# Side-chain replacements in a minibinder against ribosomal protein bS6

The starting design was a helical minibinder of 80 residues, modelled against the strands and adjoining loops of small ribosomal subunit protein bS6 from Chlamydia caviae.

Target sequence: MKEKKAQLYEGAYVFSVTLSEEARRKALEKVTSGITNYGGEILKIHDQGRKKLAYTIRGAREGYYYLIYFTVVPGVIAELWKEYHLNEDLLRFLTLKADAVKEVLEFASLPE

Starting binder: GYSMANLARALDRAFTNPQPDLSSKEMLARIMRAGKEEGDAAEMIAKIRRQMGPKTSDSEFIHMLMYIDRAKIERNLRKR

A model of the two together, with the target as the first chain:
Amino acid sequence: MKEKKAQLYEGAYVFSVTLSEEARRKALEKVTSGITNYGGEILKIHDQGRKKLAYTIRGAREGYYYLIYFTVVPGVIAELWKEYHLNEDLLRFLTLKADAVKEVLEFASLPE
Amino acid sequence: GYSMANLARALDRAFTNPQPDLSSKEMLARIMRAGKEEGDAAEMIAKIRRQMGPKTSDSEFIHMLMYIDRAKIERNLRKR
Repeated sequence: MKEKKAQLYEGAYVFSVTLSEEARRKALEKVTSGITNYGGEILKIHDQGRKKLAYTIRGAREGYYYLIYFTVVPGVIAELWKEYHLNEDLLRFLTLKADAVKEVLEFASLPE
Repeated sequence: GYSMANLARALDRAFTNPQPDLSSKEMLARIMRAGKEEGDAAEMIAKIRRQMGPKTSDSEFIHMLMYIDRAKIERNLRKR
């Protein structure tokens, strides 16, 4: 049997700000294509824009932040992470099991 | 006051190489565990969570911890 039950995930992906707009678009496409190549489905992509990082990563203080809701069979997550660790355009990544797609982000920043 | 260096070390440890396939609850537990190992970091994380309010989900809080500005965190930690 090729397939087990897919689960919903939310993925945070932070790209280097040194990427051109075109390179960033290609880097995002590499992430989404990786998911679909493993039989997953992209449900929602939130472009959060350029954000300051809470801590410095390899000297970078900013990154381009994307939040992606997608489905894959859980065993695929480990394979995706192997690819992510080799991806020099990704400063940081995190995938979490999710209960629902958030269609509108109310990403509250801390009050001013 | 609070030590931003303790917070930074805790967050860096928590977000470096976590196990894949975690729930939000499991990741938050990892963050708090790292915070307890770094001086007053756990207290800072808890205070920030309260300031975001009860409608903010654990996953939203976790993602905010990845990208929020240190200066903004410091200003909010000084508030009552």

Binder F15, M27 and M66 covered a strand surface that included target R92, L94 and L96. The binder's fourth helix ended beside the target loop carrying A54 and Y55, while its third and fifth helices met the target's tail around L110.

All structures and binding effects described here were computed, and none of the binders was made or assayed. Each round began from the parent sequence, the best design up to that point.

## Round 1

The replacements were P to F at position 18 and E to Y at position 60. The proline had touched target W81; the glutamate had lain against target F107 and formed a salt bridge with K102. The pair was predicted to be tolerated but brought no gain and was not kept. The new rings added contacts with target L94 and E106, perhaps offsetting the lost salt bridge.

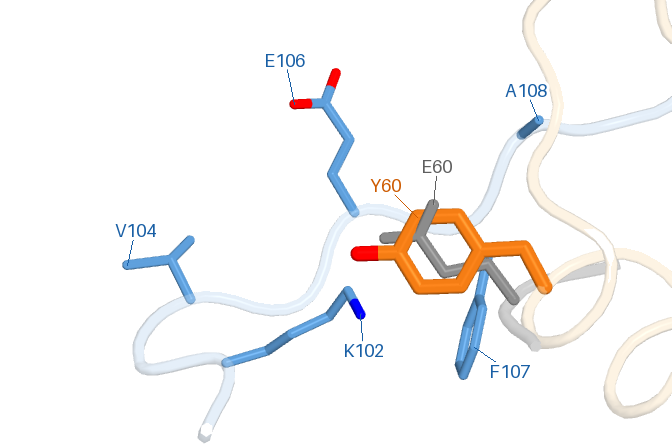
E to Y at position 60 (old side chain gray, new orange), with target K102, E106 and F107 in blue. Only one of the repeated predictions is pictured each time, with dashes for its possible hydrogen bonds; the text counts only contacts that most of the models share.

## Round 2

Y to P at position 67 came with N to Q at position 76. The tyrosine had rested on target K51, Y65 and F107, the asparagine on L110 and P111. This variant ranked lower. Binder P67 and Q76 instead hydrogen-bonded to target R92 and E88, respectively, suggesting that the binder had shifted on its target.

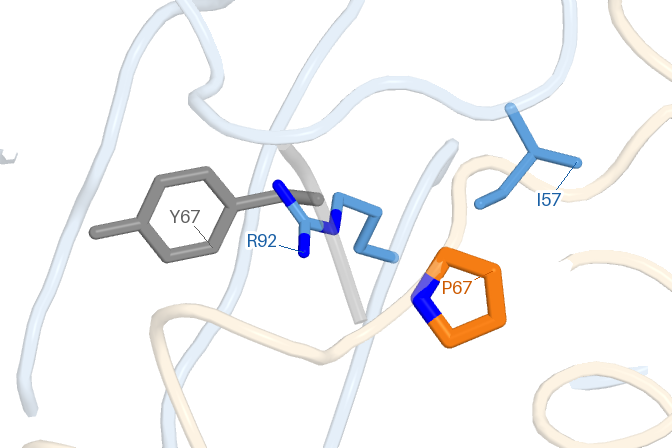
Y to P at position 67 near target I57 and R92, with the old binder laid onto the new pose.

## Round 3

This round combined M to V at position 66 with Y to D at position 67. The methionine had contacted target A12, R92 and L94, next to the tyrosine's site. Together they were predicted to be severely damaging. No reliable pose emerged, so contacts could not apportion the blame.

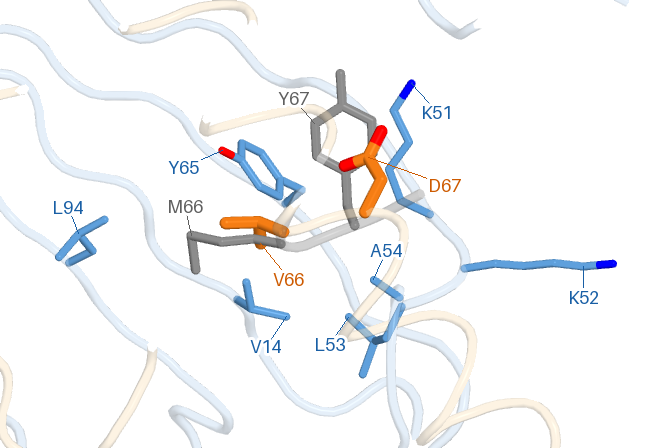
M to V at position 66 and Y to D at position 67, overlaid on the parent's pose near target K51, Y65 and L94.

## Round 4

F to E at position 15 was paired with I to P at position 73. The phenylalanine had covered target Y55, R92 and L94, whereas the isoleucine had only grazed L110. The variant scored far below the parent sequence. Binder E15 formed a salt bridge with target R92, and binder P73 found no steady partner. Lost aromatic packing, a proline within a helix, or both could have been responsible.

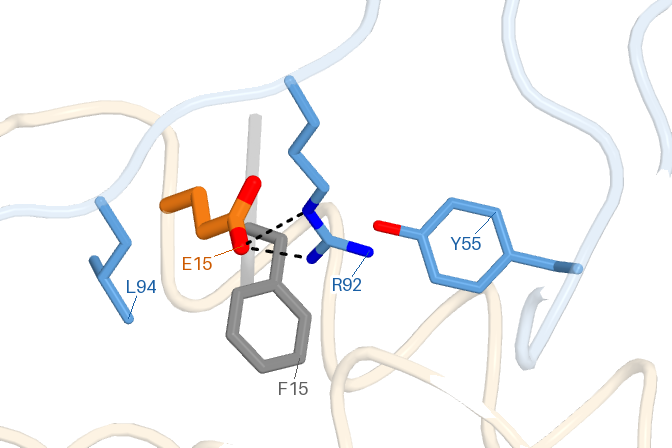
F to E at position 15, with target Y55, R92 and L94.

## Round 5

Next came S to A at position 24 and I to A at position 68. The serine had brushed target L96 and K97, and the isoleucine had leaned on L110. The pair ranked higher and entered the parent sequence. Binder A68 made a backbone hydrogen bond with target A54, while binder Q19 gained one to target F93. A smaller residue 68 may have let the backbones approach, although neither replacement was tested alone.

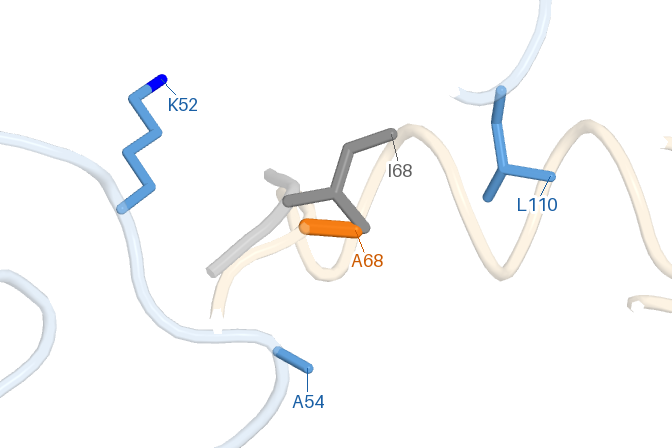
I to A at position 68, with target K52, A54 and L110.

## Round 6

F to M at position 15 accompanied L to D at position 22. The ring had lain over target R92 and L94, and the leucine's backbone had bonded to K97. The combination was predicted to be harmful. That backbone bond survived, but binder M15 no longer packed against target L94, a plausible source of the decline.

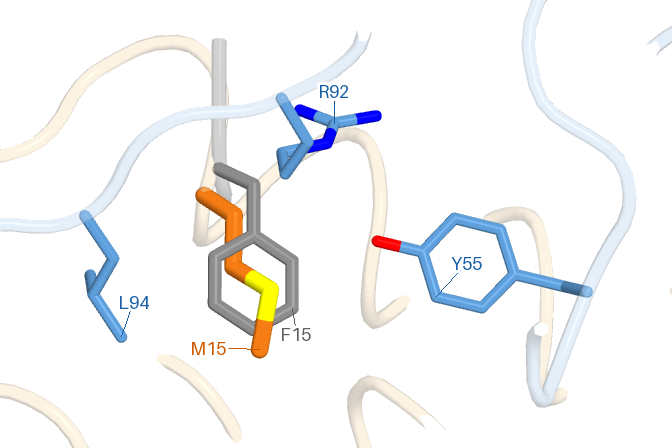
F to M at position 15, with target Y55, R92 and L94.

## Round 7

A single replacement, Y to V at position 67, altered the residue facing target K51, Y65 and F107. It was predicted to be advantageous and was carried forward. Valine kept the same partners, so the contacts did not explain the gain; a compact nonpolar group may simply have fitted more easily.

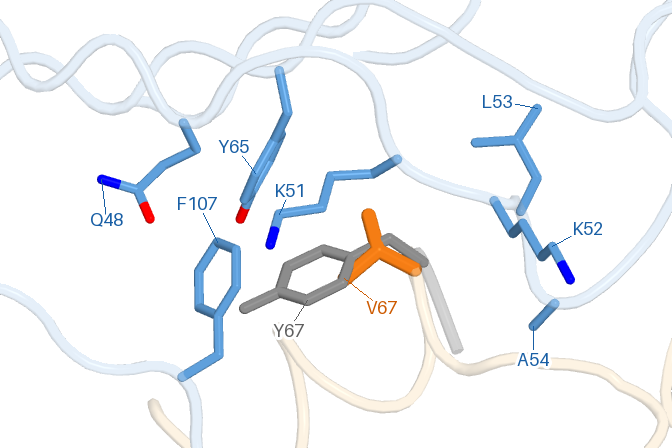
Y to V at position 67, with target K51, Y65 and F107.

## Round 8

I to L at position 48 was joined by R to P at position 70. The isoleucine had touched target L110, while the arginine had scarcely reached L53 and A54. Scoring above the parent sequence, this variant succeeded it. Leucine retained target L110, and proline settled against L53 and A54. Proline often suits the start of a helix and may have steadied the fifth, though its contribution was not isolated.

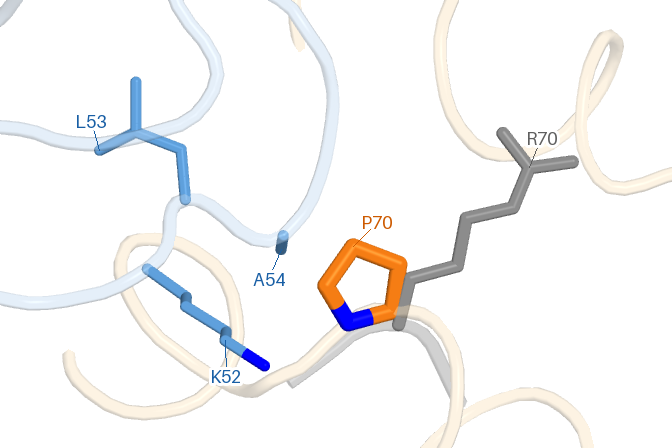
R to P at position 70, with target K52, L53 and A54.

## Round 9

P to Y at position 70 exchanged the ring lying on target L53 and A54. The replacement was predicted to destabilize the complex. Tyrosine touched target A54 and Y55 instead, and binder M66 lost its backbone bond to target A54. The small, rigid proline apparently seated this loop better.

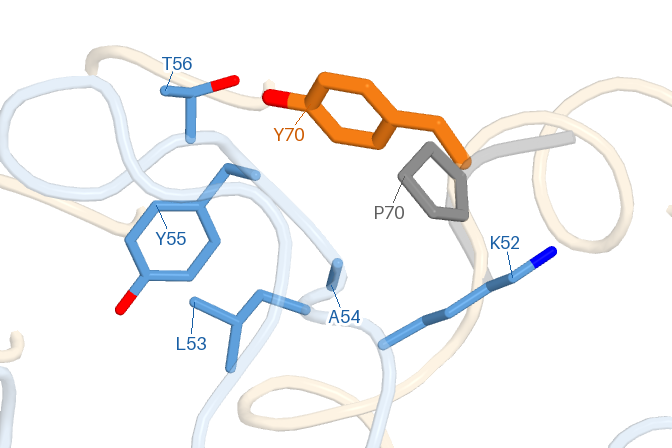
P to Y at position 70, with target L53, A54 and Y55.

## Round 10

S to V at position 23 and A to M at position 24 changed two residues that had skimmed target L96. The result ranked far lower. Methionine now pressed on target L96, but binder N17 and Q19 lost contacts with target W81. The extra bulk may have displaced the binder's preceding loop.

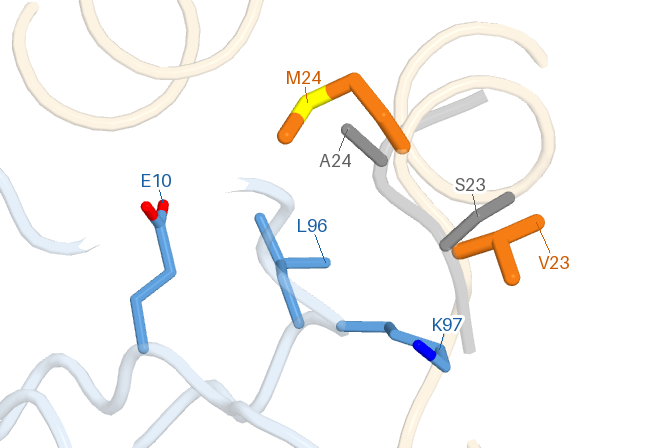
S to V at position 23 and A to M at position 24, with target L96 and K97.

## Round 11

M to Y at position 64 was tried with K to R at position 72. Both old residues had contacted target L110, and the lysine had also paired with E112. The variant scored below the parent sequence. Tyrosine still met target L110, but arginine kept only a hydrogen bond to its backbone, and binder L48 lost contact with it. Larger residues may have crowded this site.

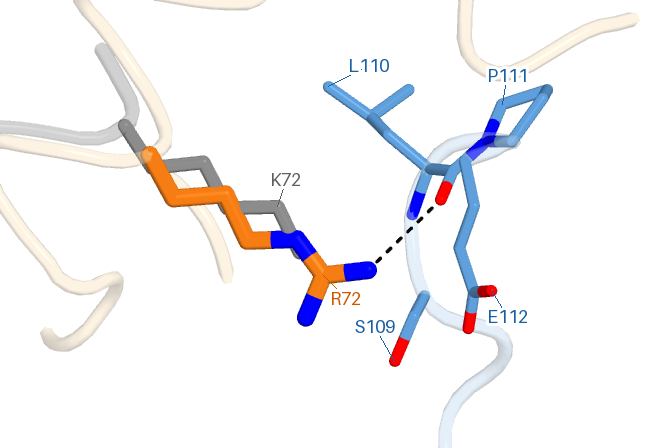
K to R at position 72, with target L110 and E112.

## Round 12

V to D at position 67 and P to Y at position 70 replaced the partners of target K51 and Y65, and of L53 and A54, respectively. They were predicted to be very harmful. Aspartate did form a salt bridge with target K51, yet the decline exceeded that for tyrosine alone in round 9. Partly burying a charge probably cost more than the bridge returned.

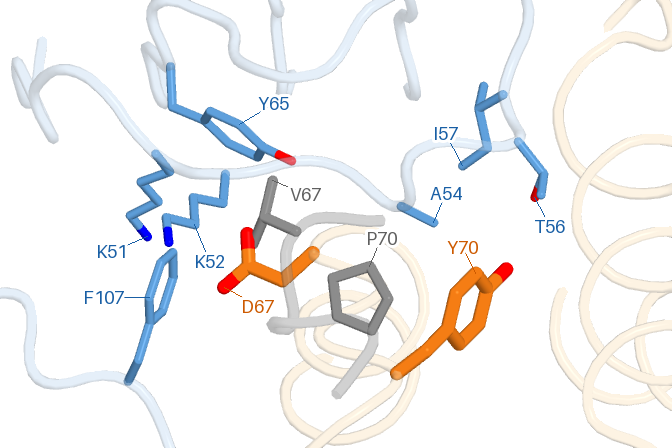
V to D at position 67 and P to Y at position 70, with target K51, A54 and Y65.

## Round 13

F to S at position 15 went with M to L at position 52. The phenylalanine had covered target R92 and L94, the methionine A108 through L110. A large drop in rank followed. Serine offered only a hydrogen bond to target R92, while leucine still touched A108 and L110. Removal of the ring seemed the likelier cause.

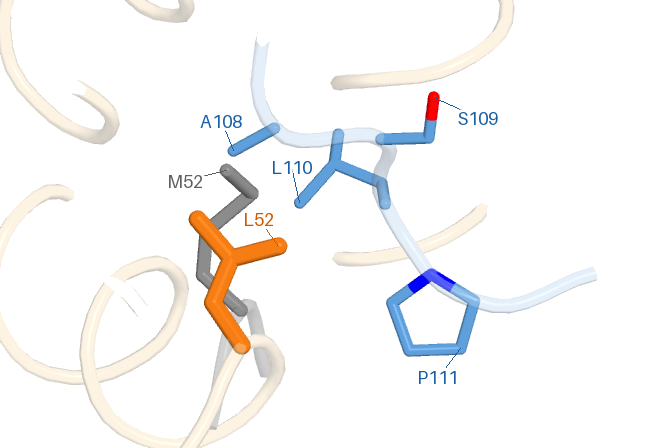
M to L at position 52, with target A108, S109 and L110.

## Round 14

F to Q at position 15 changed only the residue over target R92 and L94. It was predicted to destabilize the complex greatly. Glutamine made glancing contacts, and binder D12 lost its hold on target Y55. A polar amide apparently could not substitute for a broad hydrophobic face.

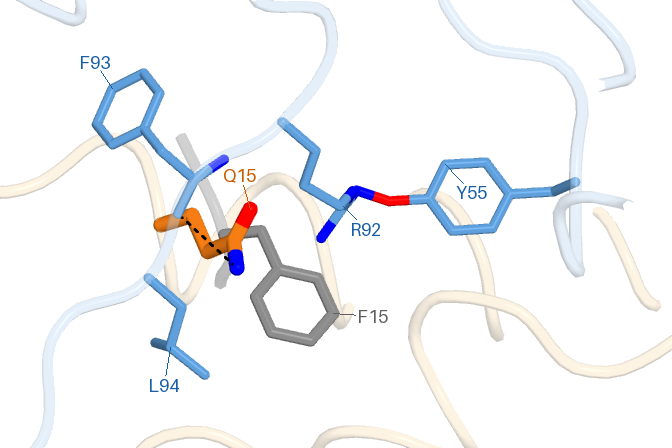
F to Q at position 15, with target Y55, R92 and L94.

## Round 15

The replacements were N to G at position 17, whose backbone had bonded to target W81, and L to F at position 48, which had touched target L110. They were predicted to be harmless, and the parent sequence stayed as it was. Both contacts persisted, which may explain the tolerance despite hydrogen bonds lost elsewhere.

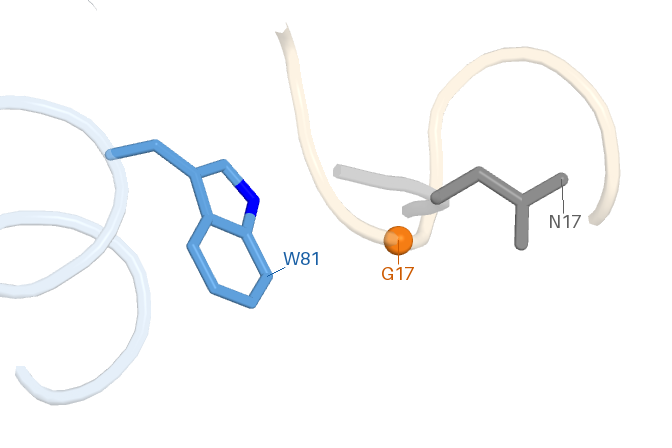
N to G at position 17, with target W81.

## Round 16

M to W at position 66 altered the side chain lodged among target A12, R92 and L94. The variant ranked lower. Tryptophan additionally reached target V14, Y65 and F93, but binder D12 lost its salt bridge to target R92 and its hydrogen bond to Y55. The bulky ring probably won its contacts at its neighbours' expense.

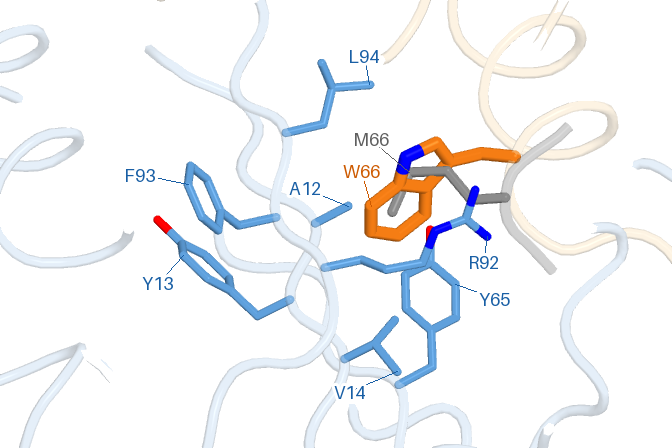
M to W at position 66, with target A12, V14, R92 and L94.

## Round 17

D to N at position 21 was combined with Q to R at position 51. The aspartate had hydrogen-bonded to target Y9 and touched K97; the glutamine had hardly met L110 and P111. The ranking was essentially unchanged, and neither was adopted. Asparagine preserved the hydrogen bond and arginine remained peripheral, suggesting that charge mattered little here.

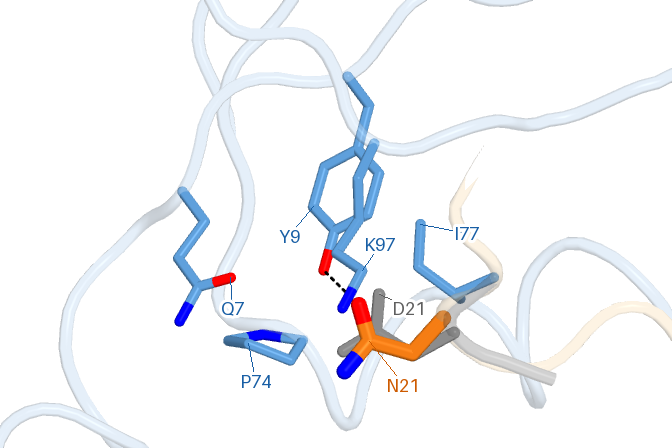
D to N at position 21, with target Y9 and K97.

## Round 18

M to V at position 66 came with K to T at position 72. The methionine had rested on target A12, R92 and L94, and the lysine had engaged L110 and E112. The pair was predicted to be tolerated, without displacing the parent sequence. Valine kept only the backbone bond to target A54, and threonine only the packing against L110, so the other contacts may have been dispensable.

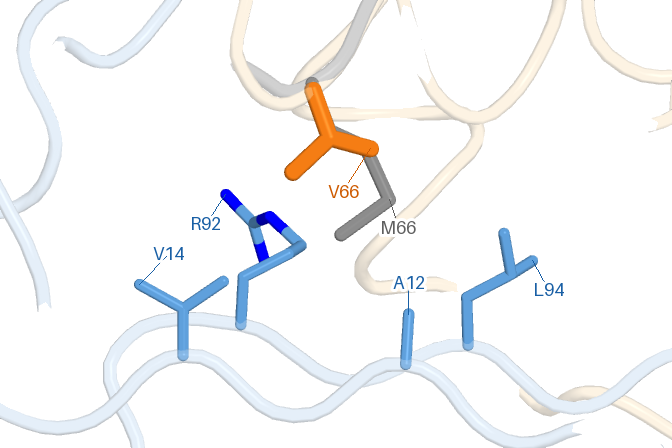
M to V at position 66, with target A12, V14, R92 and L94.

## The final design and the target's preferences

The best design came from round 8 and ranked far above the start, with a confidently predicted interface. It carried S to A at position 24, I to L at position 48, Y to V at position 67, I to A at position 68 and R to P at position 70.

Final binder: GYSMANLARALDRAFTNPQPDLSAKEMLARIMRAGKEEGDAAEMIAKLRRQMGPKTSDSEFIHMLMVADPAKIERNLRKR

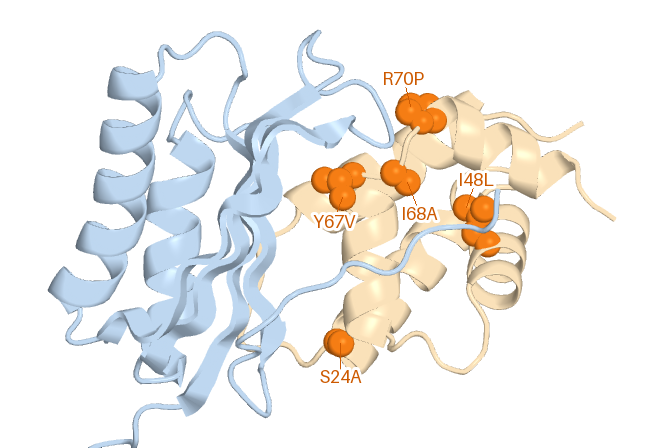
The final complex, with the target pale blue, the binder pale orange and side chains that differ from the start as orange spheres.

The predictions favored phenylalanine at binder position 15, over target R92 and L94; every variant lacking it ranked lower. Along target K51 to A54, they favored compact nonpolar binder residues: valine at 67, proline at 70 and, less certainly, alanine at 68, with backbone hydrogen bonds to target A54. Binder positions 48, 52, 64 and 72 surrounded target L110, where hydrophobic packing appeared more useful than the nearby salt bridge.

Binder position 66 accepted methionine or, in one pairing, valine, while tryptophan was disfavored. On the evidence of paired replacements, the predictions also disfavored added bulk at 23 and 24, and proline or aspartate at 67. Above all, they favored keeping hydrophobic contact at binder positions 15 and 67 over trading it for a hydrogen bond or salt bridge.